Mutating a nanobody against a bacterial EVE domain

The target is a bacterial EVE domain-containing protein, or possibly one domain of it. Its binding site combines helices near the C-terminus with neighboring loops and strands.

Target sequence: MFAIKAEISDPRVNAFTFTAQKTMYGGKHIAKGDTVFVFASENEGGQGLIARGIVTSVEAIAKKHGVTRQTPRVSISVRRTALAERTLGRSDLKQFTDWNDGRPGTELNFKFYRQATNKIVGISEEAAAFLSGFF

Starting nanobody sequence: QVQLVESGGGLVQAGGSLRLSCAASGSISGIGLMGWYRQAPGKERELVAAITVKRGTPYYADSVKGRFTISRDNAKNTVYLQMNSLKPEDTAVYYCAALDIVTLDEYWGQGTQVTVSS

Computed backbone of the complex, before any changes:
């Protein structure tokens, strides 16, 4: 399963389009039909977790010529399947700082908030189950 | 402030079945997720199955899909794990866990031993 943190203009839309997003922590393997949890980036005015959806399209972005180190990027479309019913964001997740404790909160804090860049990430079964508690 | 009490573990032959129960009590209004983890000797604790409290949406580890079923009785605040087609690899201590989605506190039961003999 996957998660994305990105700028969200309107969190109430039933379909999201995310252009040229960085992929990290296995996020490059995101494919059509995959479940994705959507976080609205707090640096762009969001409040964290807002939605769950299904990936409806994926387009890998060609690497730039002459640049030796490039984080893989993809564009995705997502059909929303549920809205989050409880808040979960940076202020909630920053408390999880014991990076080796194996907890879902720690995984999400590490992947999304240790460096607050927008990105698509792969997440464990434990993290997906944890996030589902908010729907 | 949340207490979890497990029951239903034991010794069973391969191919057999067991049903685990976990009753939650105390300050349970914020609990949004309940489930089962297991830990075999020399291994890390791993998720087996979880269920959301509000919608009853189940999640399963790949190793137990099709064999184990998680369910919840909302009236009794009790979660069940029906374990069918048990294998020796399922031998572990099984822990009930609950997540408070308001505080993000995790609560754990004492564990119950499941032993599957060949």
């Amino acid at each position: 399963m996957f998660a994305i943190k990105a700028e969200i203009s309107d969190p109430r839309v039933n379909a999201f389009t995310f252009t040229a997003q960085k992929t990290m922590y296995g996020g490059k393997h995101i494919a059509k039909g995959d479940t994705v949890f959507v976080f609205a980036s707090e640096n762009e005015g969001g409040q964290g977790l807002i939605a769950r959806g299904i990936v409806t399209s994926v387009e890998a972005i060609a690497k730039k010529h002459g640049v030796t180190r490039q984080t893989p990027r993809v564009s995705i479309s997502v059909r929303r399947t549920a809205l989050a019913e409880r808040t979960l964001g940076r202020s909630d997740l920053k408390q999880f700082t014991d990076w080796n404790d194996g907890r879902p909160g720690t995984e999400l804090n590490f992947k999304f908030y240790r460096q607050a860049t927008n990105k698509i990430v792969g997440i464990s079964e434990e993290a997906a189950a944890f996030l589902s508690g908010f729907f | 402030q949340v207490q979890l009490v497990e029951s239903g573990g034991g010794l069973v032959q391969a191919g057999g079945s067991l049903r685990l129960s976990c009753a939650a009590s105390g300050s349970i209004s914020g609990i949004g997720l309940m489930g089962w983890y297991r830990q075999a000797p020399g291994k890390e604790r791993e998720l087996v199955a979880a269920i959301t409290v509000k919608r009853g949406t189940p999640y399963y580890a790949d190793s137990v899909k099709g064999r184990f079923t998680i369910s919840r009785d909302n009236a009794k605040n009790t979660v069940y794990l029906q374990m069918n087609s048990l294998k020796p690899e399922d031998t572990a201590v099984y822990y009930c866990a609950a997540l408070d989605i308001v505080t993000l506190d995790e609560y754990w039961g004492q564990g119950t031993q499941v032993t599957v003999s060949s």

Numbering runs sequentially along each chain, not by an antibody scheme. All structures and binding effects here are computed, and none has been measured.

At the start, the nanobody's CDR3 lays Leu99, Ile101 and Leu104 against a patch that includes target Leu88, Phe96, Phe130 and Phe134. In CDR2, Thr52 and Tyr59 meet target Ser132, while Lys54 and Arg55 pair with target Glu85. Each variant is compared with its parent, the best design so far.

1. Is G30N positive, negative or null for predicted affinity? Strongly negative. Gly30 in CDR1 has no steady target contact, yet with asparagine there the complex cannot be modelled confidently. The contacts do not explain why.

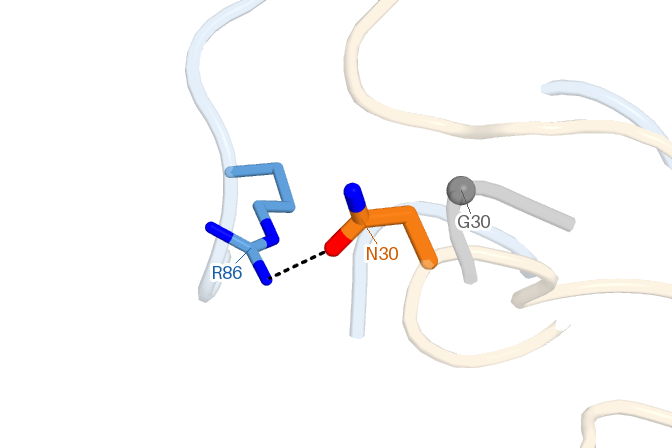
G30N near target Arg86, with the old side chain gray, the new one orange and target residues blue. Only one of the repeated predictions is pictured each time, with dashes for its possible hydrogen bonds; the discussion ignores those that don't recur across predictions.

2. What does L33V do to predicted affinity? It reduces it greatly. Both side chains at this CDR1 position only graze target Ala129, Phe130 and Gly133, but the nanobody's Tyr59 loses its contact with Ala129. The shorter, branched valine may support the surrounding interface less well.

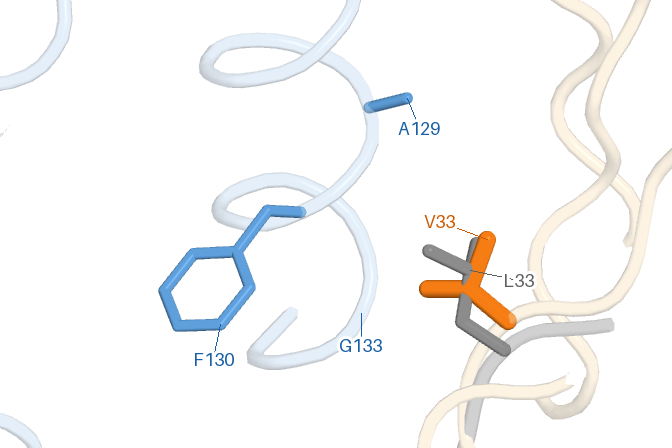
L33V beside target Ala129, Phe130 and Gly133.

3. What does T52L do to the modelled strength of the complex? It weakens it severely. Thr52 in CDR2 rests against target Ser132, whereas the leucine variant finds no reliable pose. A larger side chain may not fit so close to the helix.

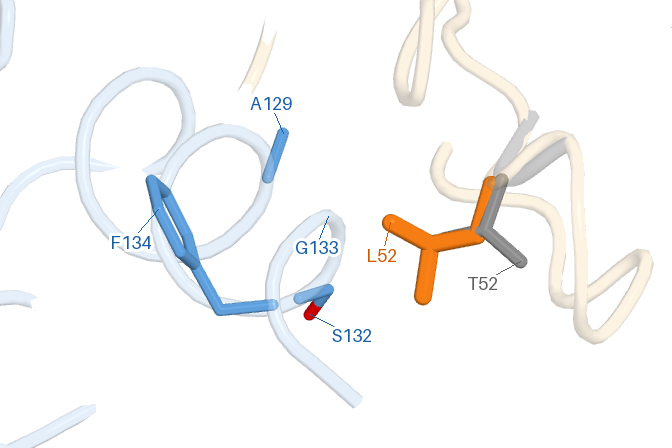
T52L laid onto the parent's pose, with target Ala129, Ser132, Gly133 and Phe134.

4. How does G32K rate for predicted affinity? Strongly negative. Gly32 in CDR1 just brushes target Gly133, and with lysine the binding mode becomes uncertain. Two glycines allow a close approach that a long, charged side chain could obstruct.

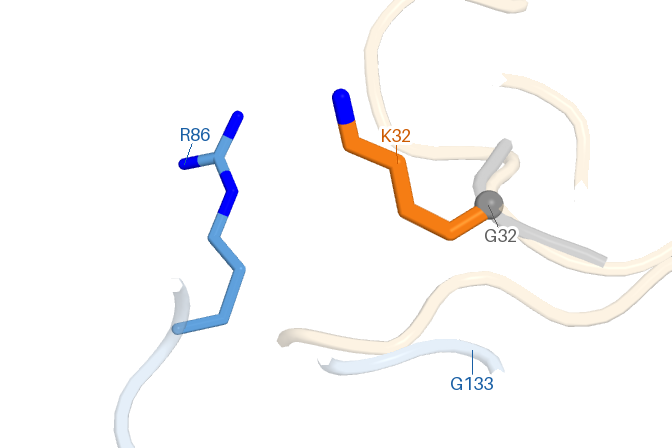
G32K laid onto the parent's pose, with target Arg86 and Gly133.

5. What effect is L33N expected to have on affinity? It lowers it sharply. Asparagine replaces leucine's light contacts with a hydrogen bond to the backbone of target Ala129 and a closer fit against Gly133, but the pose shifts. A new hydrogen bond may not repay a disturbed fit.

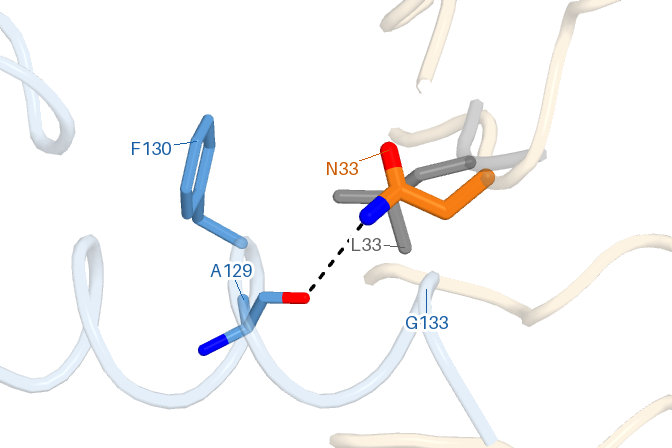
L33N with target Ala129, Phe130 and Gly133.

6. What does R55E do to the computed strength of the complex? It strengthens it, and this variant becomes the parent. Arg55 in CDR2 pairs with target Glu85, while Glu55 instead forms a salt bridge with target Arg52 and touches Phe135. The nanobody's Leu33 also settles against target Ala129, and framework Tyr37 gains a hydrogen bond to target Glu126. With Lys54 already serving Glu85, an acid that recruits a second partner is plausibly more useful than another base.

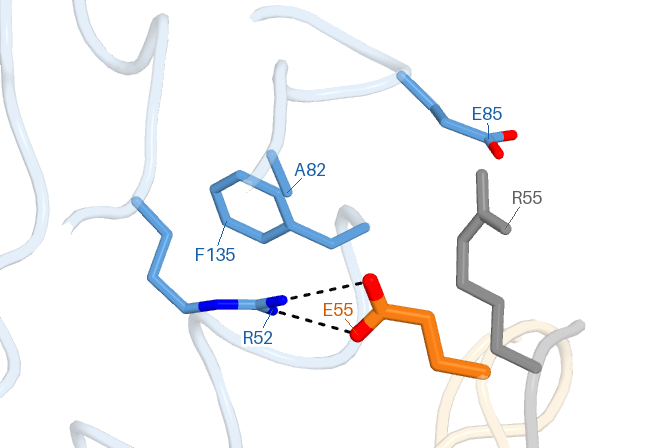
R55E among target Arg52, Ala82, Glu85 and Phe135.

7. Are L99Y, V102E and E106Q together positive, negative or null for predicted affinity? Negative. In CDR3, Tyr99 keeps leucine's contact with target Phe130 and adds Pro104, and Glu102 adds a salt bridge to valine's contact with target Arg86. Gln106, however, gives up glutamate's salt bridge to target Arg103. No single mutation can be blamed.

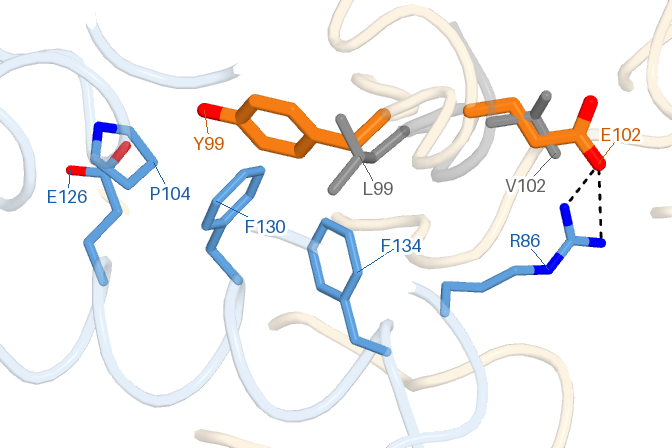
L99Y and V102E with target Arg86, Pro104, Glu126, Phe130 and Phe134.

8. What do G32A, Y59W and I101V do to predicted affinity? They reduce it greatly, leaving no dependable pose. In the parent, Gly32 skims target Gly133, Ile101 touches target Arg86, Gly133 and Phe134, and Tyr59 lies across target Met1, Ala128 and Ala129 while hydrogen bonding to Ser132. Extra bulk at 32 or 59 could be responsible, but the effects are not separated.

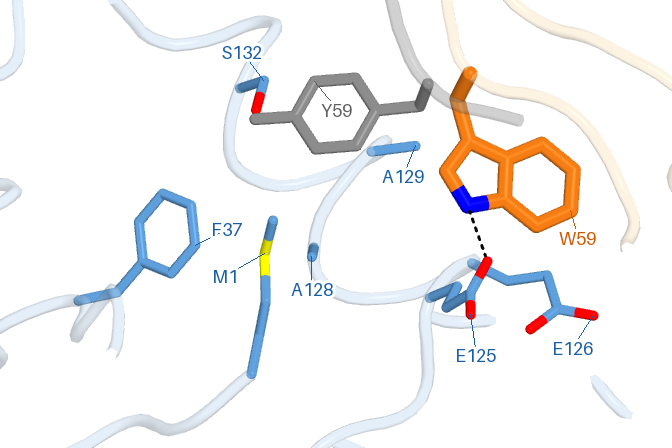
Y59W with target Met1, Phe37, Glu125, Glu126, Ala128, Ala129 and Ser132.

9. How does L104F change the modelled strength of the complex? It weakens it. Phenylalanine keeps leucine's contacts with target Leu88, Asp92, Phe96 and Phe134 and adds Phe130, but the nanobody's Val102 loses touch with target Arg86. The ring may be too bulky for CDR3 to sit as before.

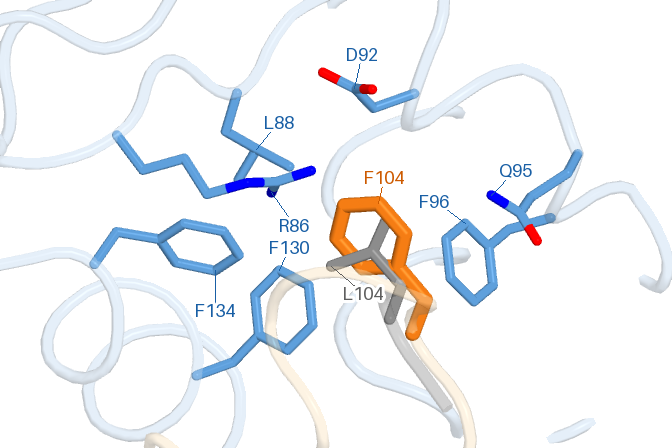
L104F among target Arg86, Leu88, Asp92, Gln95, Phe96, Phe130 and Phe134.

10. How does the combination of G30N, I101V and L104V rate for predicted affinity? Positive, and all three carry forward. Asn30 hydrogen bonds to target Arg86, where glycine had no steady contact. Val101 keeps isoleucine's partners, and Val104 keeps leucine's while adding target Phe130. The nanobody's Leu99 gains target Phe134, although Glu55 loses target Phe135. Smaller side chains may let CDR3 settle more snugly, but the credit belongs to the set. G30N alone fares badly in an earlier parent, so its effect seems to depend on context.

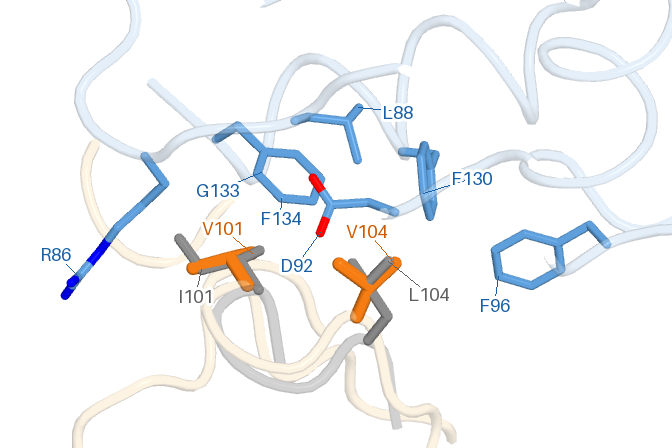
L104V and I101V with target Arg86, Leu88, Asp92, Phe96, Phe130, Gly133 and Phe134.

11. What effect are L33F, E55K and V104Y expected to have on affinity? They lower it sharply, and the nanobody can no longer be placed with confidence. Rings replace Leu33, which meets target Ala129, and Val104, which sits in the hydrophobic patch. Lysine replaces the acid that pairs with target Arg52. Crowding and charge repulsion are both possible causes.

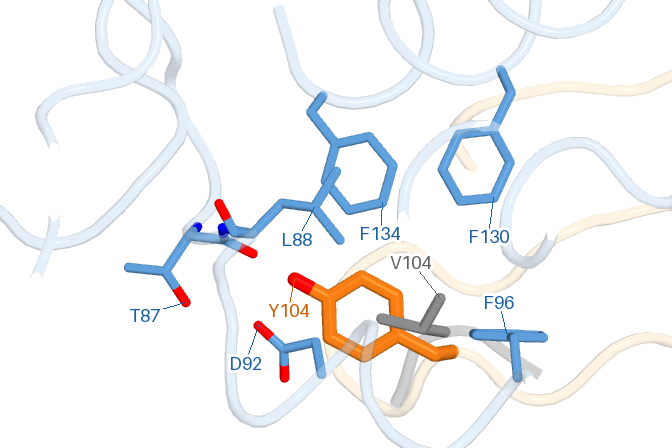
V104Y laid onto the parent's pose, with target Thr87, Leu88, Asp92, Phe96, Phe130 and Phe134.

12. What does E106Y do to the computed strength of the complex? It strengthens it, giving a new parent. This CDR3 position trades a salt bridge with target Arg103 for a ring against target Phe130. Covering more hydrophobic surface is probably worth more here than a charge pair competing with water.

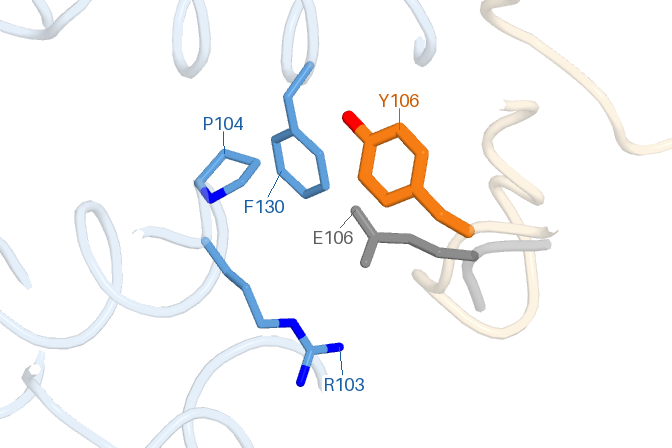
E106Y with target Arg103, Pro104 and Phe130.

13. Is S29Y positive, negative or null for predicted affinity? Essentially null, so the parent stays. Serine and tyrosine both make only glancing contact with target Arg86, suggesting that this CDR1 position lies at the edge of the interface.

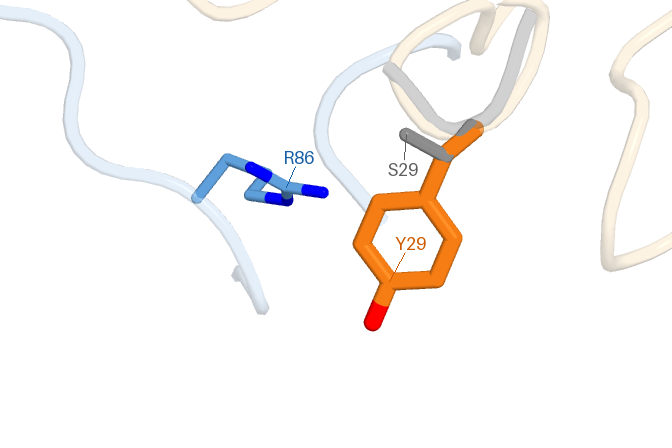
S29Y near target Arg86.

14. What do L33M, Y59I and L99F do to predicted affinity? They reduce it greatly. Met33 loosens leucine's contact with target Ala129. Ile59 touches target Glu125 and Ala129 but loses tyrosine's contacts with Met1, Ala128 and Ser132, hydrogen bond included. Phe99 keeps leucine's partners, yet the nanobody's Val104 loses target Phe134, its Tyr106 moves from target Phe130 to Pro104, and its Asp62 nears the like-charged target Glu125. Losing Tyr59 is a plausible cause, though not an isolated one.

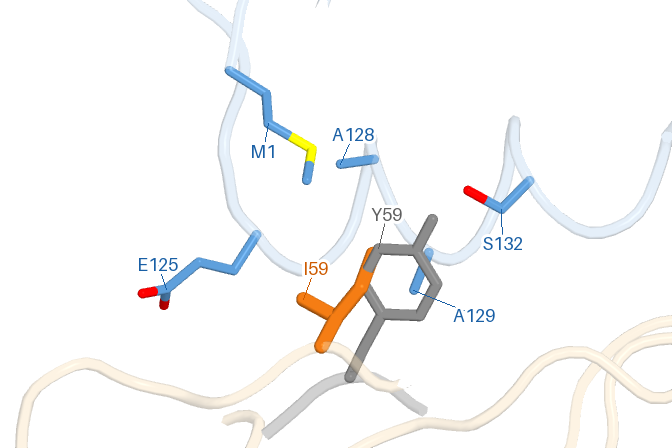
Y59I with target Met1, Glu125, Ala128, Ala129 and Ser132.

15. How does V104F change the modelled strength of the complex? It weakens it. Phenylalanine retains valine's partners except target Phe130. Framework Asp62 gains a backbone hydrogen bond with target Glu125, but the two acids also come close. Phenylalanine loses to both leucine and valine here, which suggests limited room.

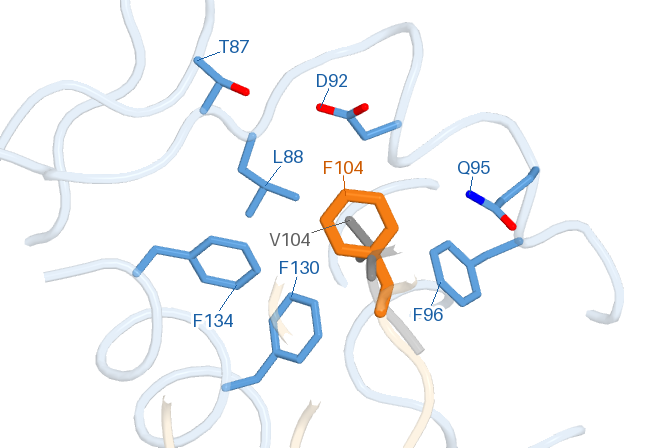
V104F among target Thr87, Leu88, Asp92, Gln95, Phe96, Phe130 and Phe134.

16. How do E55R, V101I and V104L together rate for predicted affinity? Negative. The restored Ile101 and Leu104 touch the same target residues as the valines, but Arg55 loses the bridge to target Arg52 and only brushes Phe135. The nanobody's hydrogen bonds from Asn30 to target Arg86 and from Tyr37 to target Glu126 disappear, while its Leu47 and Asp62 approach target Glu125. This fits the earlier benefit of Glu55, without showing what each valine contributes.

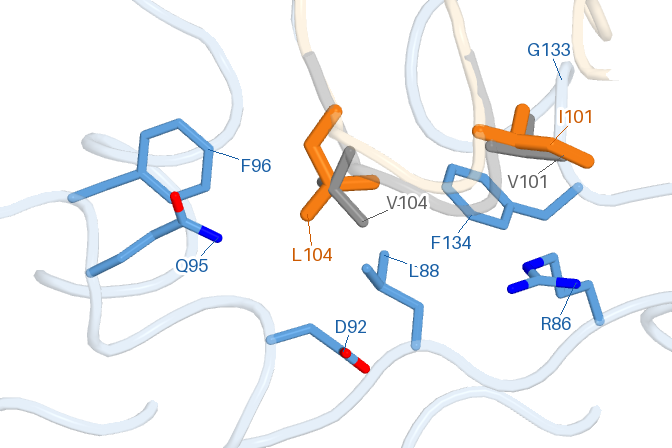
V104L and V101I with target Arg86, Leu88, Asp92, Gln95, Phe96, Gly133 and Phe134.

17. What effect is T52K expected to have on affinity? It lowers it sharply. Lysine leaves threonine's partner, target Ser132, to touch target Phe135 and hydrogen bond to its backbone. Meanwhile the nanobody's Asn30, Glu55 and Tyr59 lose their links to target Arg86, Arg52 and Ala128, respectively. As with leucine, the side chain seems too large for this spot.

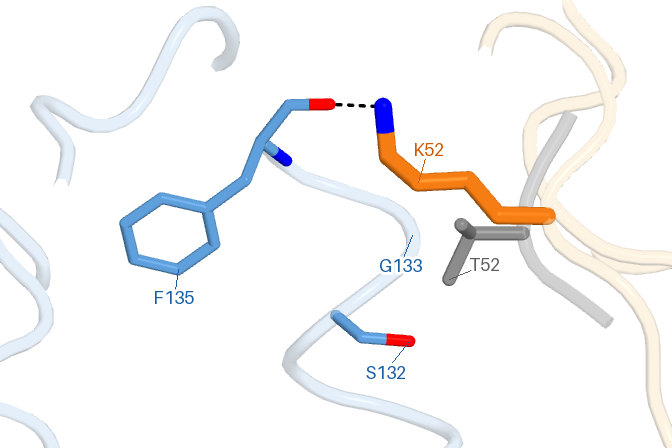
T52K with target Ser132, Gly133 and Phe135.

The best design is variant 12, which carries G30N, R55E, I101V, L104V and E106Y. It is predicted to bind far better than the starting nanobody, with a confidently modelled interface.

Final nanobody sequence: QVQLVESGGGLVQAGGSLRLSCAASGSISNIGLMGWYRQAPGKERELVAAITVKEGTPYYADSVKGRFTISRDNAKNTVYLQMNSLKPEDTAVYYCAALDVVTVDYYWGQGTQVTVSS

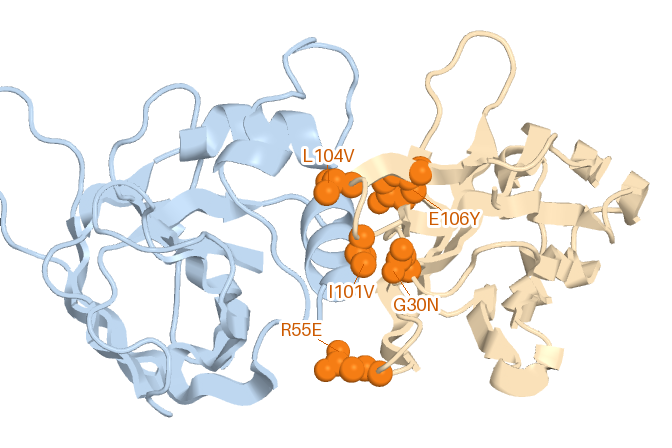
The final complex, with the target pale blue, the nanobody pale orange and side chains that differ from the start as orange spheres.

The predictions favor a binder that covers target Leu88, Phe96, Phe130 and Phe134 with modest aliphatic side chains, here Leu99, Val101 and Val104, and adds Tyr106 against Phe130. Along the target helix bearing Ala129 and Ser132, they favor keeping the binder's Gly32, Leu33, small Thr52 and hydrogen-bonding Tyr59.

Around this core, the favored design pairs Lys54 with target Glu85, Glu55 with target Arg52 and Asp105 with target Arg103. Tyr37 hydrogen bonds to target Glu126 and Asn30 to target Arg86, although Asn30 is supported only alongside the two valine mutations. The predictions argue against rings at binder position 104, a base at 55, larger side chains at 32 or 52, and the replacements tried for Leu33. They also warn against a new contact that comes at the cost of the surrounding fit.